Mutations in a minibinder against a Spongiibacter pelagi TonB family protein

A tryptophan on a helix lies beside an exposed β-strand edge in the target, a TonB family protein from Spongiibacter pelagi. All structures here are modeled, and all effects on binding are computed estimates that no experiment has tested.

Target sequence: MAESKCPHDQGIYCPDIEAPRVTELKEGTVQIKYTVLPSGSVSDIEVLESTGDPRWVQAVTGTVHLWKYKKSQKEYKQEFKFSAVLGP

Starting 67-residue binder: DKVEVERRGNVTTRRFTVLVDGIPYFIREERIVDGDRIIPKTFVWLLDRQHAPPLLTLTIENRPLPQ

Folding the sequences together gives this model.
């Protein structure tokens, strides 16, 4: 289980965000809140704010659903900042 | 499908190949952990052009928000 470190002390498994269409994306931000259930699973993901391409919202929420925590019944807020640079 | 993984301090590097519509791409992901910030950088090449500048460099920084 060496895929990713979580942004919070209690996180166990936090895979990276997968961009839905990287060649079309530019800079953006997404802020969310979510609840960790007693099972350690994420629930009740709510978007607080987003800027830039709205497709980042789907990428963030779709991936955060997969996150796992070792402690339960806690609400977290998270910010994601994105940049994509296309080559030649 | 083989994923090569290397760890060096606070950076983990993963390298692998993926097919998208039959076209092979080489992916390098560098994952940097800096306190509460996690900064994965993804670099994408066509498989046969790994020494050229990447087709895409993607950075997704995440951090906790204050309450």
């Amino acid at each position: 289980m060496a895929e990713s470190k979580c942004p919070h002390d209690q996180g166990i498994y936090c895979p990276d965000i997968e961009a839905p269409r990287v060649t079309e994306l530019k800079e953006g931000t997404v802020q969310i809140k979510y609840t960790v259930l007693p099972s350690g699973s994420v629930s009740d993901i709510e978007v607080l704010e987003s800027t830039g391409d709205p497709r980042w919202v789907q990428a963030v929420t779709g991936t955060v659903h997969l996150w796992k925590y070792k402690k339960s019944q806690k609400e977290y807020k998270q910010e994601f900042k994105f940049s994509a640079v296309l080559g030649p | 499908d083989k994923v090569e993984v290397e760890r060096r301090g606070n950076v983990t590097t993963r390298r692998f190949t993926v097919l998208v519509d039959g076209i092979p791409y080489f992916i390098r992901e560098e994952r940097i952990v800096d306190g509460d910030r996690i900064i994965p950088k993804t670099f994408v090449w066509l498989l046969d052009r790994q020494h050229a500048p990447p087709l895409l460099t993607l950075t997704i920084e995440n951090r906790p928000l204050p309450q």

The binder's fifth strand pairs with the target edge, with backbone hydrogen bonds running from target K77 to G87, and brings binder L58 against the tryptophan, W56. Each round mutates the binder's running best, initially the starting design.

Round 1 makes T57I and I60D in the fifth strand, where T57 pairs with the backbone of target V85 and I60 rests on target F82. The prediction is a far worse binder. No reliable pose emerges; a carboxylate beside an aromatic surface is one plausible cause.

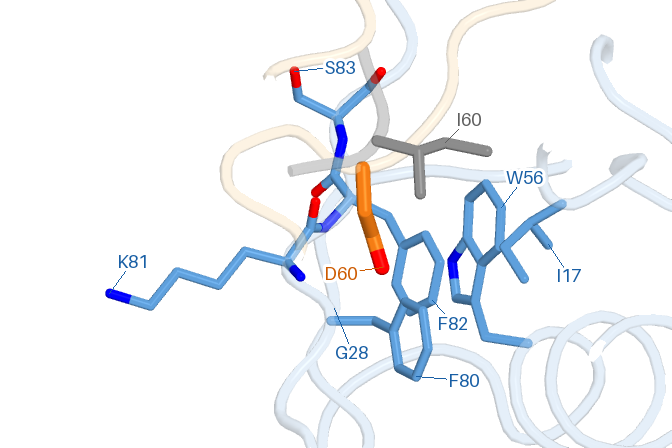
I60D, overlaid on the earlier pose near target W56, F80 and F82, with the old side chain gray, the new one orange and target residues blue. Only one of the repeated predictions is pictured each time, with dashes for its possible hydrogen bonds; a bond that most other predictions lack is treated as absent in the text.

Round 2 combines T59V and R63K on the same strand. T59 pairs with target S83, while R63 makes backbone bonds to target Q78 and E79 and a salt bridge with the latter. Applied to the running best, the pair is predicted to strongly disfavor binding. The binder's placement becomes uncertain, and the contacts do not explain why such conservative changes cost so much.

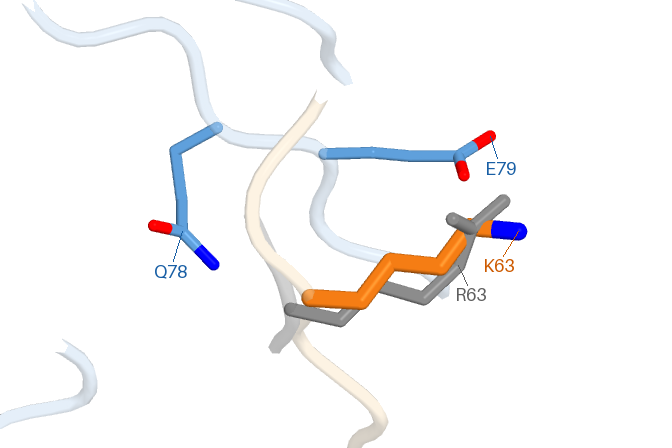
R63K beside target Q78 and E79.

Round 3 introduces L58I and N62E, where L58 touches target W56 and A84, and N62 lies against target F80. We would expect weaker binding than the running best's. The complex is poorly defined, perhaps because a β-branched side chain or an added charge fits this surface badly.

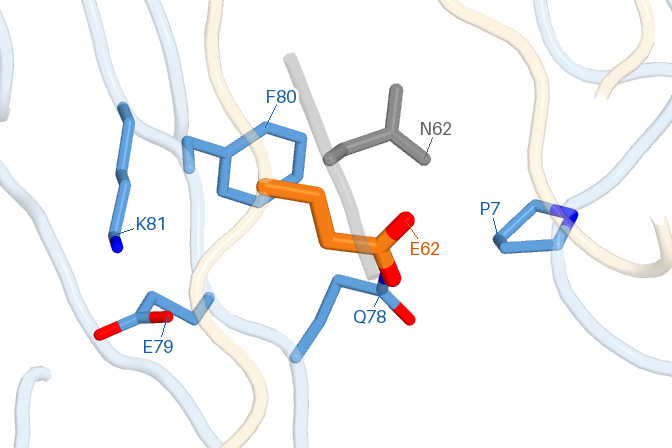
N62E, overlaid on the earlier pose near target P7, Q78 and F80.

Round 4 makes R14N and L55N. R14, in the second strand, has no steady target contact, and L55 pairs with the backbone of target G87. Following these mutations, the modeled complex shows greatly impaired binding. It has no dependable pose, possibly reflecting asparagine's low preference for strands.

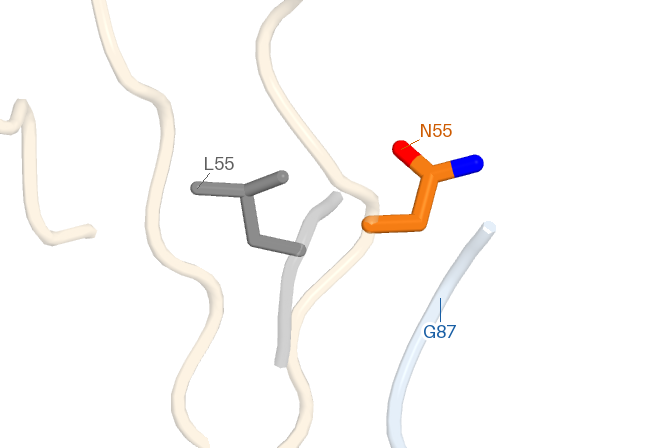
L55N beside target G87.

Round 5 pairs I38F with I60R. I38, in the fourth strand, contacts target K5, C6 and P7, and I60 meets target F82. The computed verdict is probably a worse binder. New contacts cannot be assigned, but charge at binder position 60 may again be unwelcome.

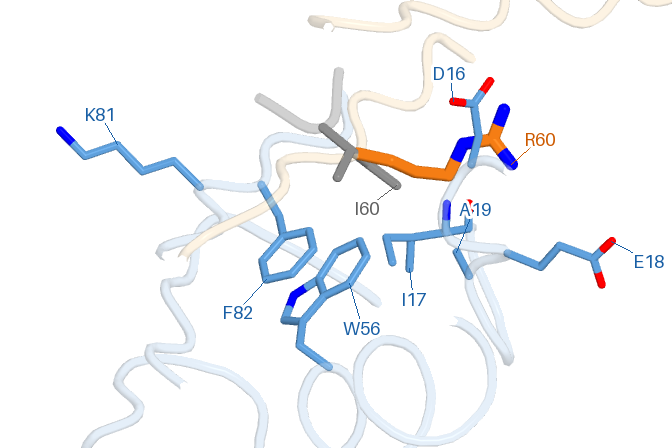
I60R, overlaid on the earlier pose near target I17, W56 and F82.

Round 6 makes L58A, at the contact with target W56 and A84, and Q67R, where the binder's tail grazes target K77. Together they are predicted to disfavor binding heavily. No clear pose remains, and alanine may be too small to replace leucine's hydrophobic packing.

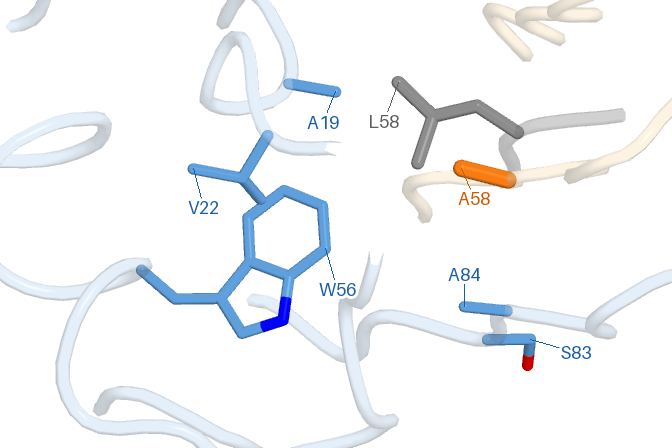
L58A near target V22, W56 and A84.

Round 7 introduces T59E and L65S. T59 pairs with target S83, and L65, in the tail, lies against target Q31, K77, Q78 and E79. Expected binding is weaker than the running best's. The placement is unreliable, with the loss of leucine's broad contact a possible contributor.

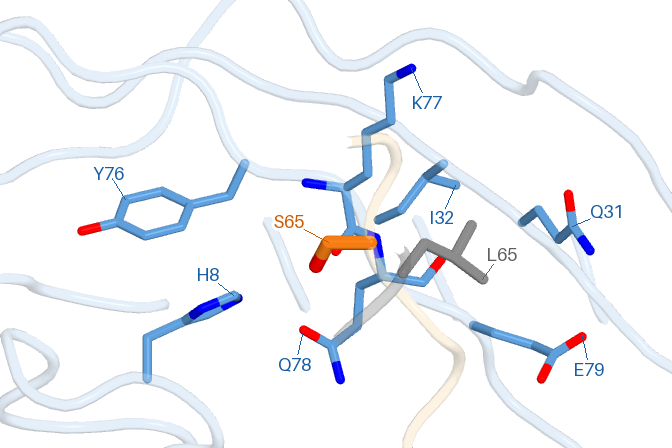
L65S, overlaid on the earlier pose near target Q31, K77, Q78 and E79.

Round 8 makes E61H and R63H, where E61 pairs with target K81 and R63 forms its salt bridge with target E79. The modeled complex shows essentially unchanged binding, so the starting design stays the running best. Both histidines keep the backbone bonds. The salt bridge goes, but so does the like charge near target K81, and these changes may offset each other.

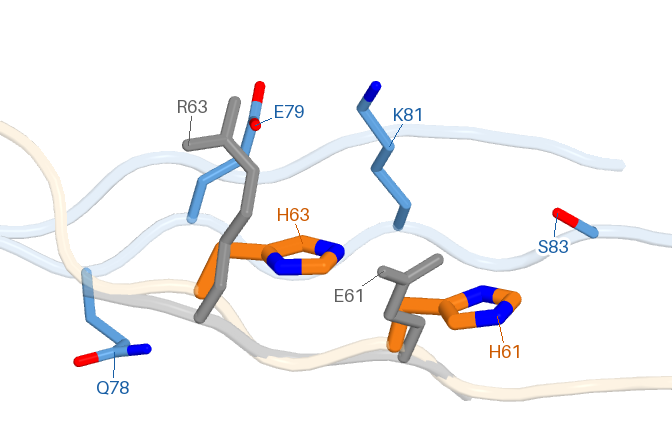
E61H and R63H beside target Q78, E79, K81 and S83.

Round 9 combines D1G at the amino terminus with P40F in the fourth strand. Neither original residue steadily touches the target. The prediction is a far better binder, and both mutations are carried forward. G1 makes no steady contact, F40 only brushes target D16, and binder I38 loses target C6, so the contacts do not explain the gain. Replacing proline restores a backbone NH and may stabilize the strand, although neither mutation is tested alone.

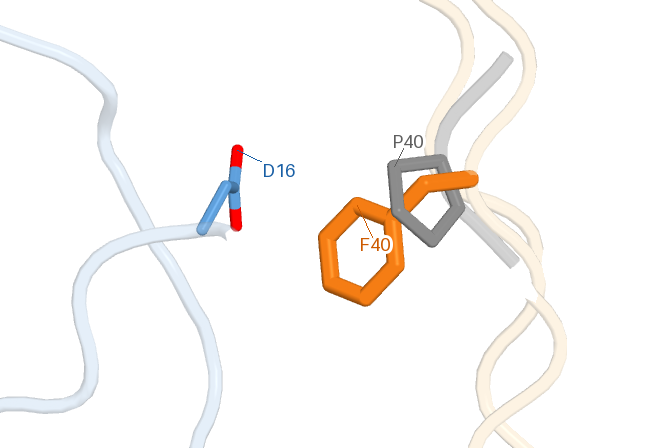
P40F beside target D16.

Round 10 makes T57L and E61W. T57 pairs with target V85, while E61 both pairs with and leans on target K81. Applied to the new running best, they are predicted to strongly disfavor binding. No trustworthy pose results; bulky hydrophobic groups may suit this face of the strand poorly.

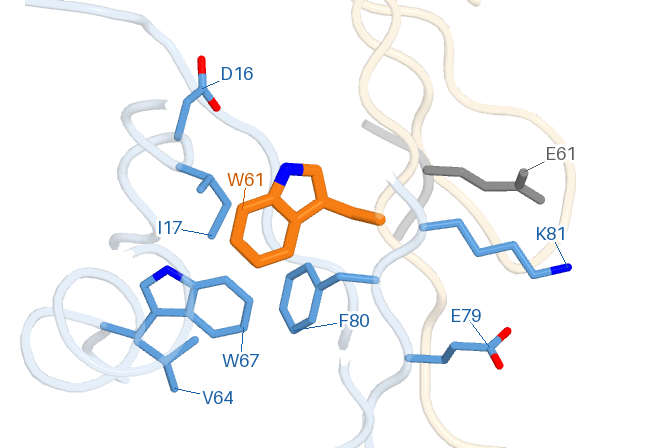
E61W, overlaid on the earlier pose near target E79, F80 and K81.

Round 11 introduces R31P and P53I. R31, in the third strand, rests against target K5, and the loop residue P53 grazes target P88. We would expect much weaker binding than the running best's. The binder has no settled position, plausibly because proline interrupts hydrogen bonding in its sheet.

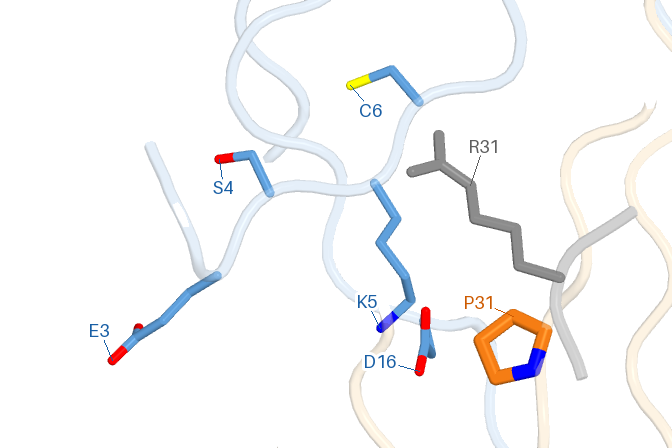
R31P near target E3, K5, C6 and D16.

Round 12 makes R7Q and P54Y. R7, in the first strand, forms a salt bridge with target E3, and the loop residue P54 lightly touches target G87 and P88. Afterward, the modeled complex shows severely impaired binding. Q7 merely brushes target M1 and Y54 has no steady contact, although binder L55 gains packing against target G87. Losing the salt bridge or the loop's rigidity could be responsible.

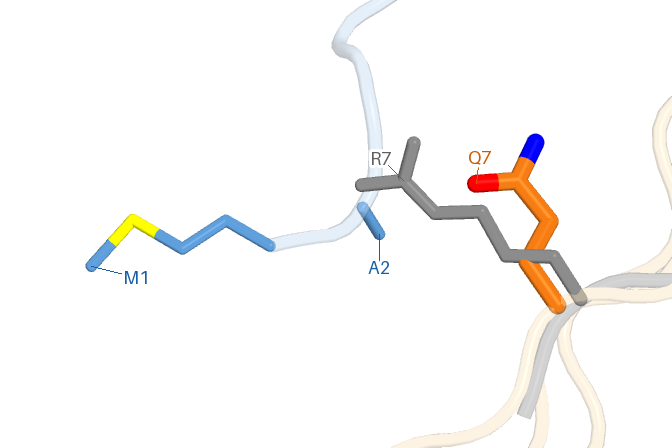
R7Q near target M1 and A2, with the old binder overlaid on the new pose.

Round 13 makes E61S and R63M, replacing side chains that lie against target K81 and E79, respectively. By prediction, this is probably a worse binder. The backbone bonds persist, but the packing and the salt bridge with target E79 disappear. Since round 8 tolerates losing that bridge, its absence alone seems an insufficient explanation.

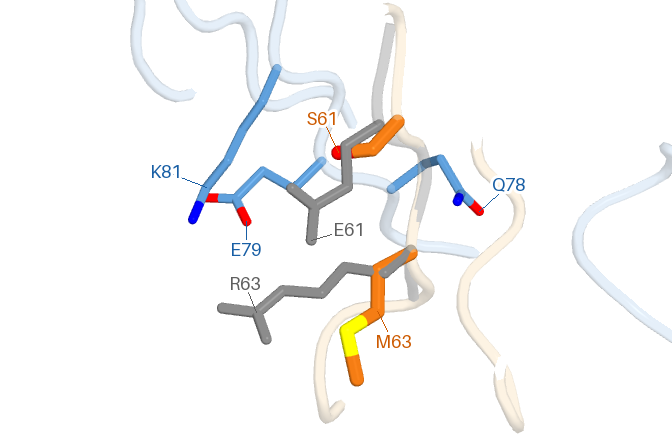
E61S and R63M beside target Q78, E79 and K81.

Round 14 combines T12I and I27V in the second and third strands, at positions without steady target contacts. The pair is predicted to favor binding and joins the running best. I12 now meets target E3, while V27 still has no steady contact. Binder R14 gains target K5 and binder I38 gains target H8, although binder R63 loses its salt bridge. Closer packing along the target's amino-terminal loop may account for the gain.

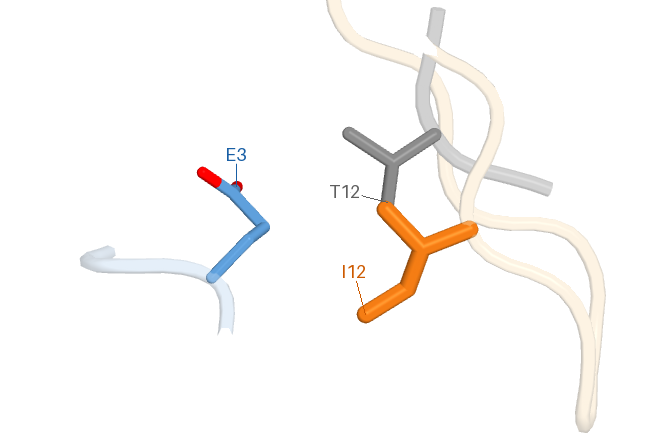
T12I beside target E3.

Round 15 makes T57F and N62Q. T57 pairs with target V85, and N62 now hydrogen-bonds to target Y34, Q78 and the backbone of P7. Expected binding is far weaker than the running best's. The pose is unresolved; glutamine may be too long for that polar network, or phenylalanine may fit poorly at binder position 57.

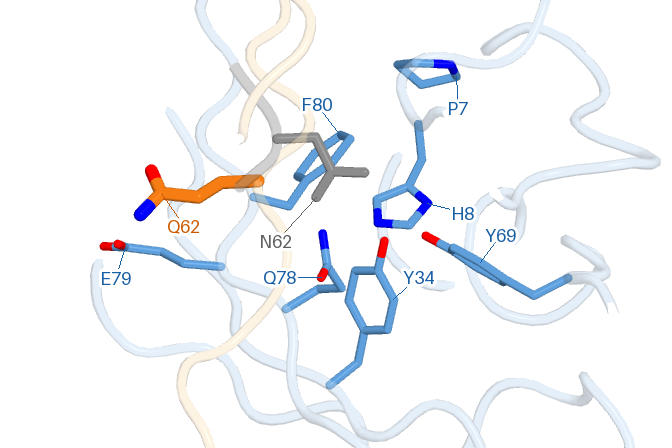
N62Q, overlaid on the earlier pose near target P7, Y34 and Q78.

Round 16 introduces R14Q and F40N, where R14 lies against target K5 and F40 now rests on target P7. The modeled complex shows impaired binding. Q14 and N40 only graze target A2 and D16, respectively. Binder I12 loses target E3 and binder P53 loses target P88, though the salt bridge to target E79 returns. Reduced packing on the target's amino-terminal loop is a likely reason.

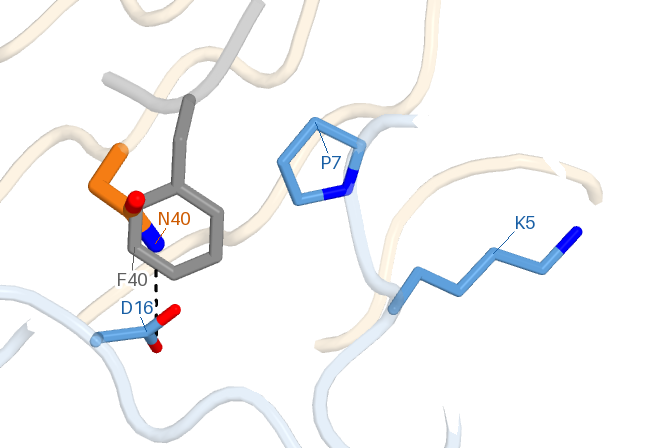
F40N near target K5, P7 and D16.

The overall best is the round 14 design, which carries D1G, T12I, I27V and P40F and is predicted to bind far better than the start.

Final binder: GKVEVERRGNVITRRFTVLVDGIPYFVREERIVDGDRIIFKTFVWLLDRQHAPPLLTLTIENRPLPQ

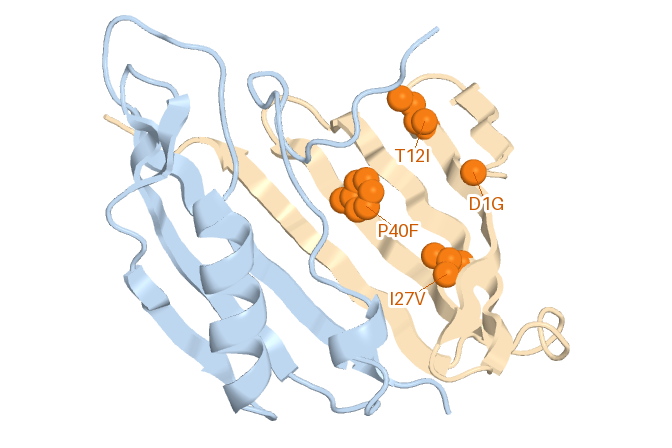
The final complex, with the target pale blue, the binder pale orange and side chains that differ from the start as orange spheres.

The predictions favor a binder that extends the target's sheet through backbone bonds from binder positions 55, 57, 59, 61, 63 and 65. They favor hydrophobic L58 and I60 against target F80, F82 and A84, a short amide at 62 for target P7, Y34 and Q78, and leucine at 65. A second patch, binder I12, R14, R31, I38 and F40, holds target E3 through D9 with hydrophobic and arginine side chains, including a salt bridge from R31 to target D9. The salt bridge to target E79 appears dispensable. The predictions disfavor variants with charge at binder position 60, larger hydrophobic residues at 57, replacements for L58 or N62, or proline in the third or fourth strand. Because every mutation comes paired with another, each single-position preference remains an inference.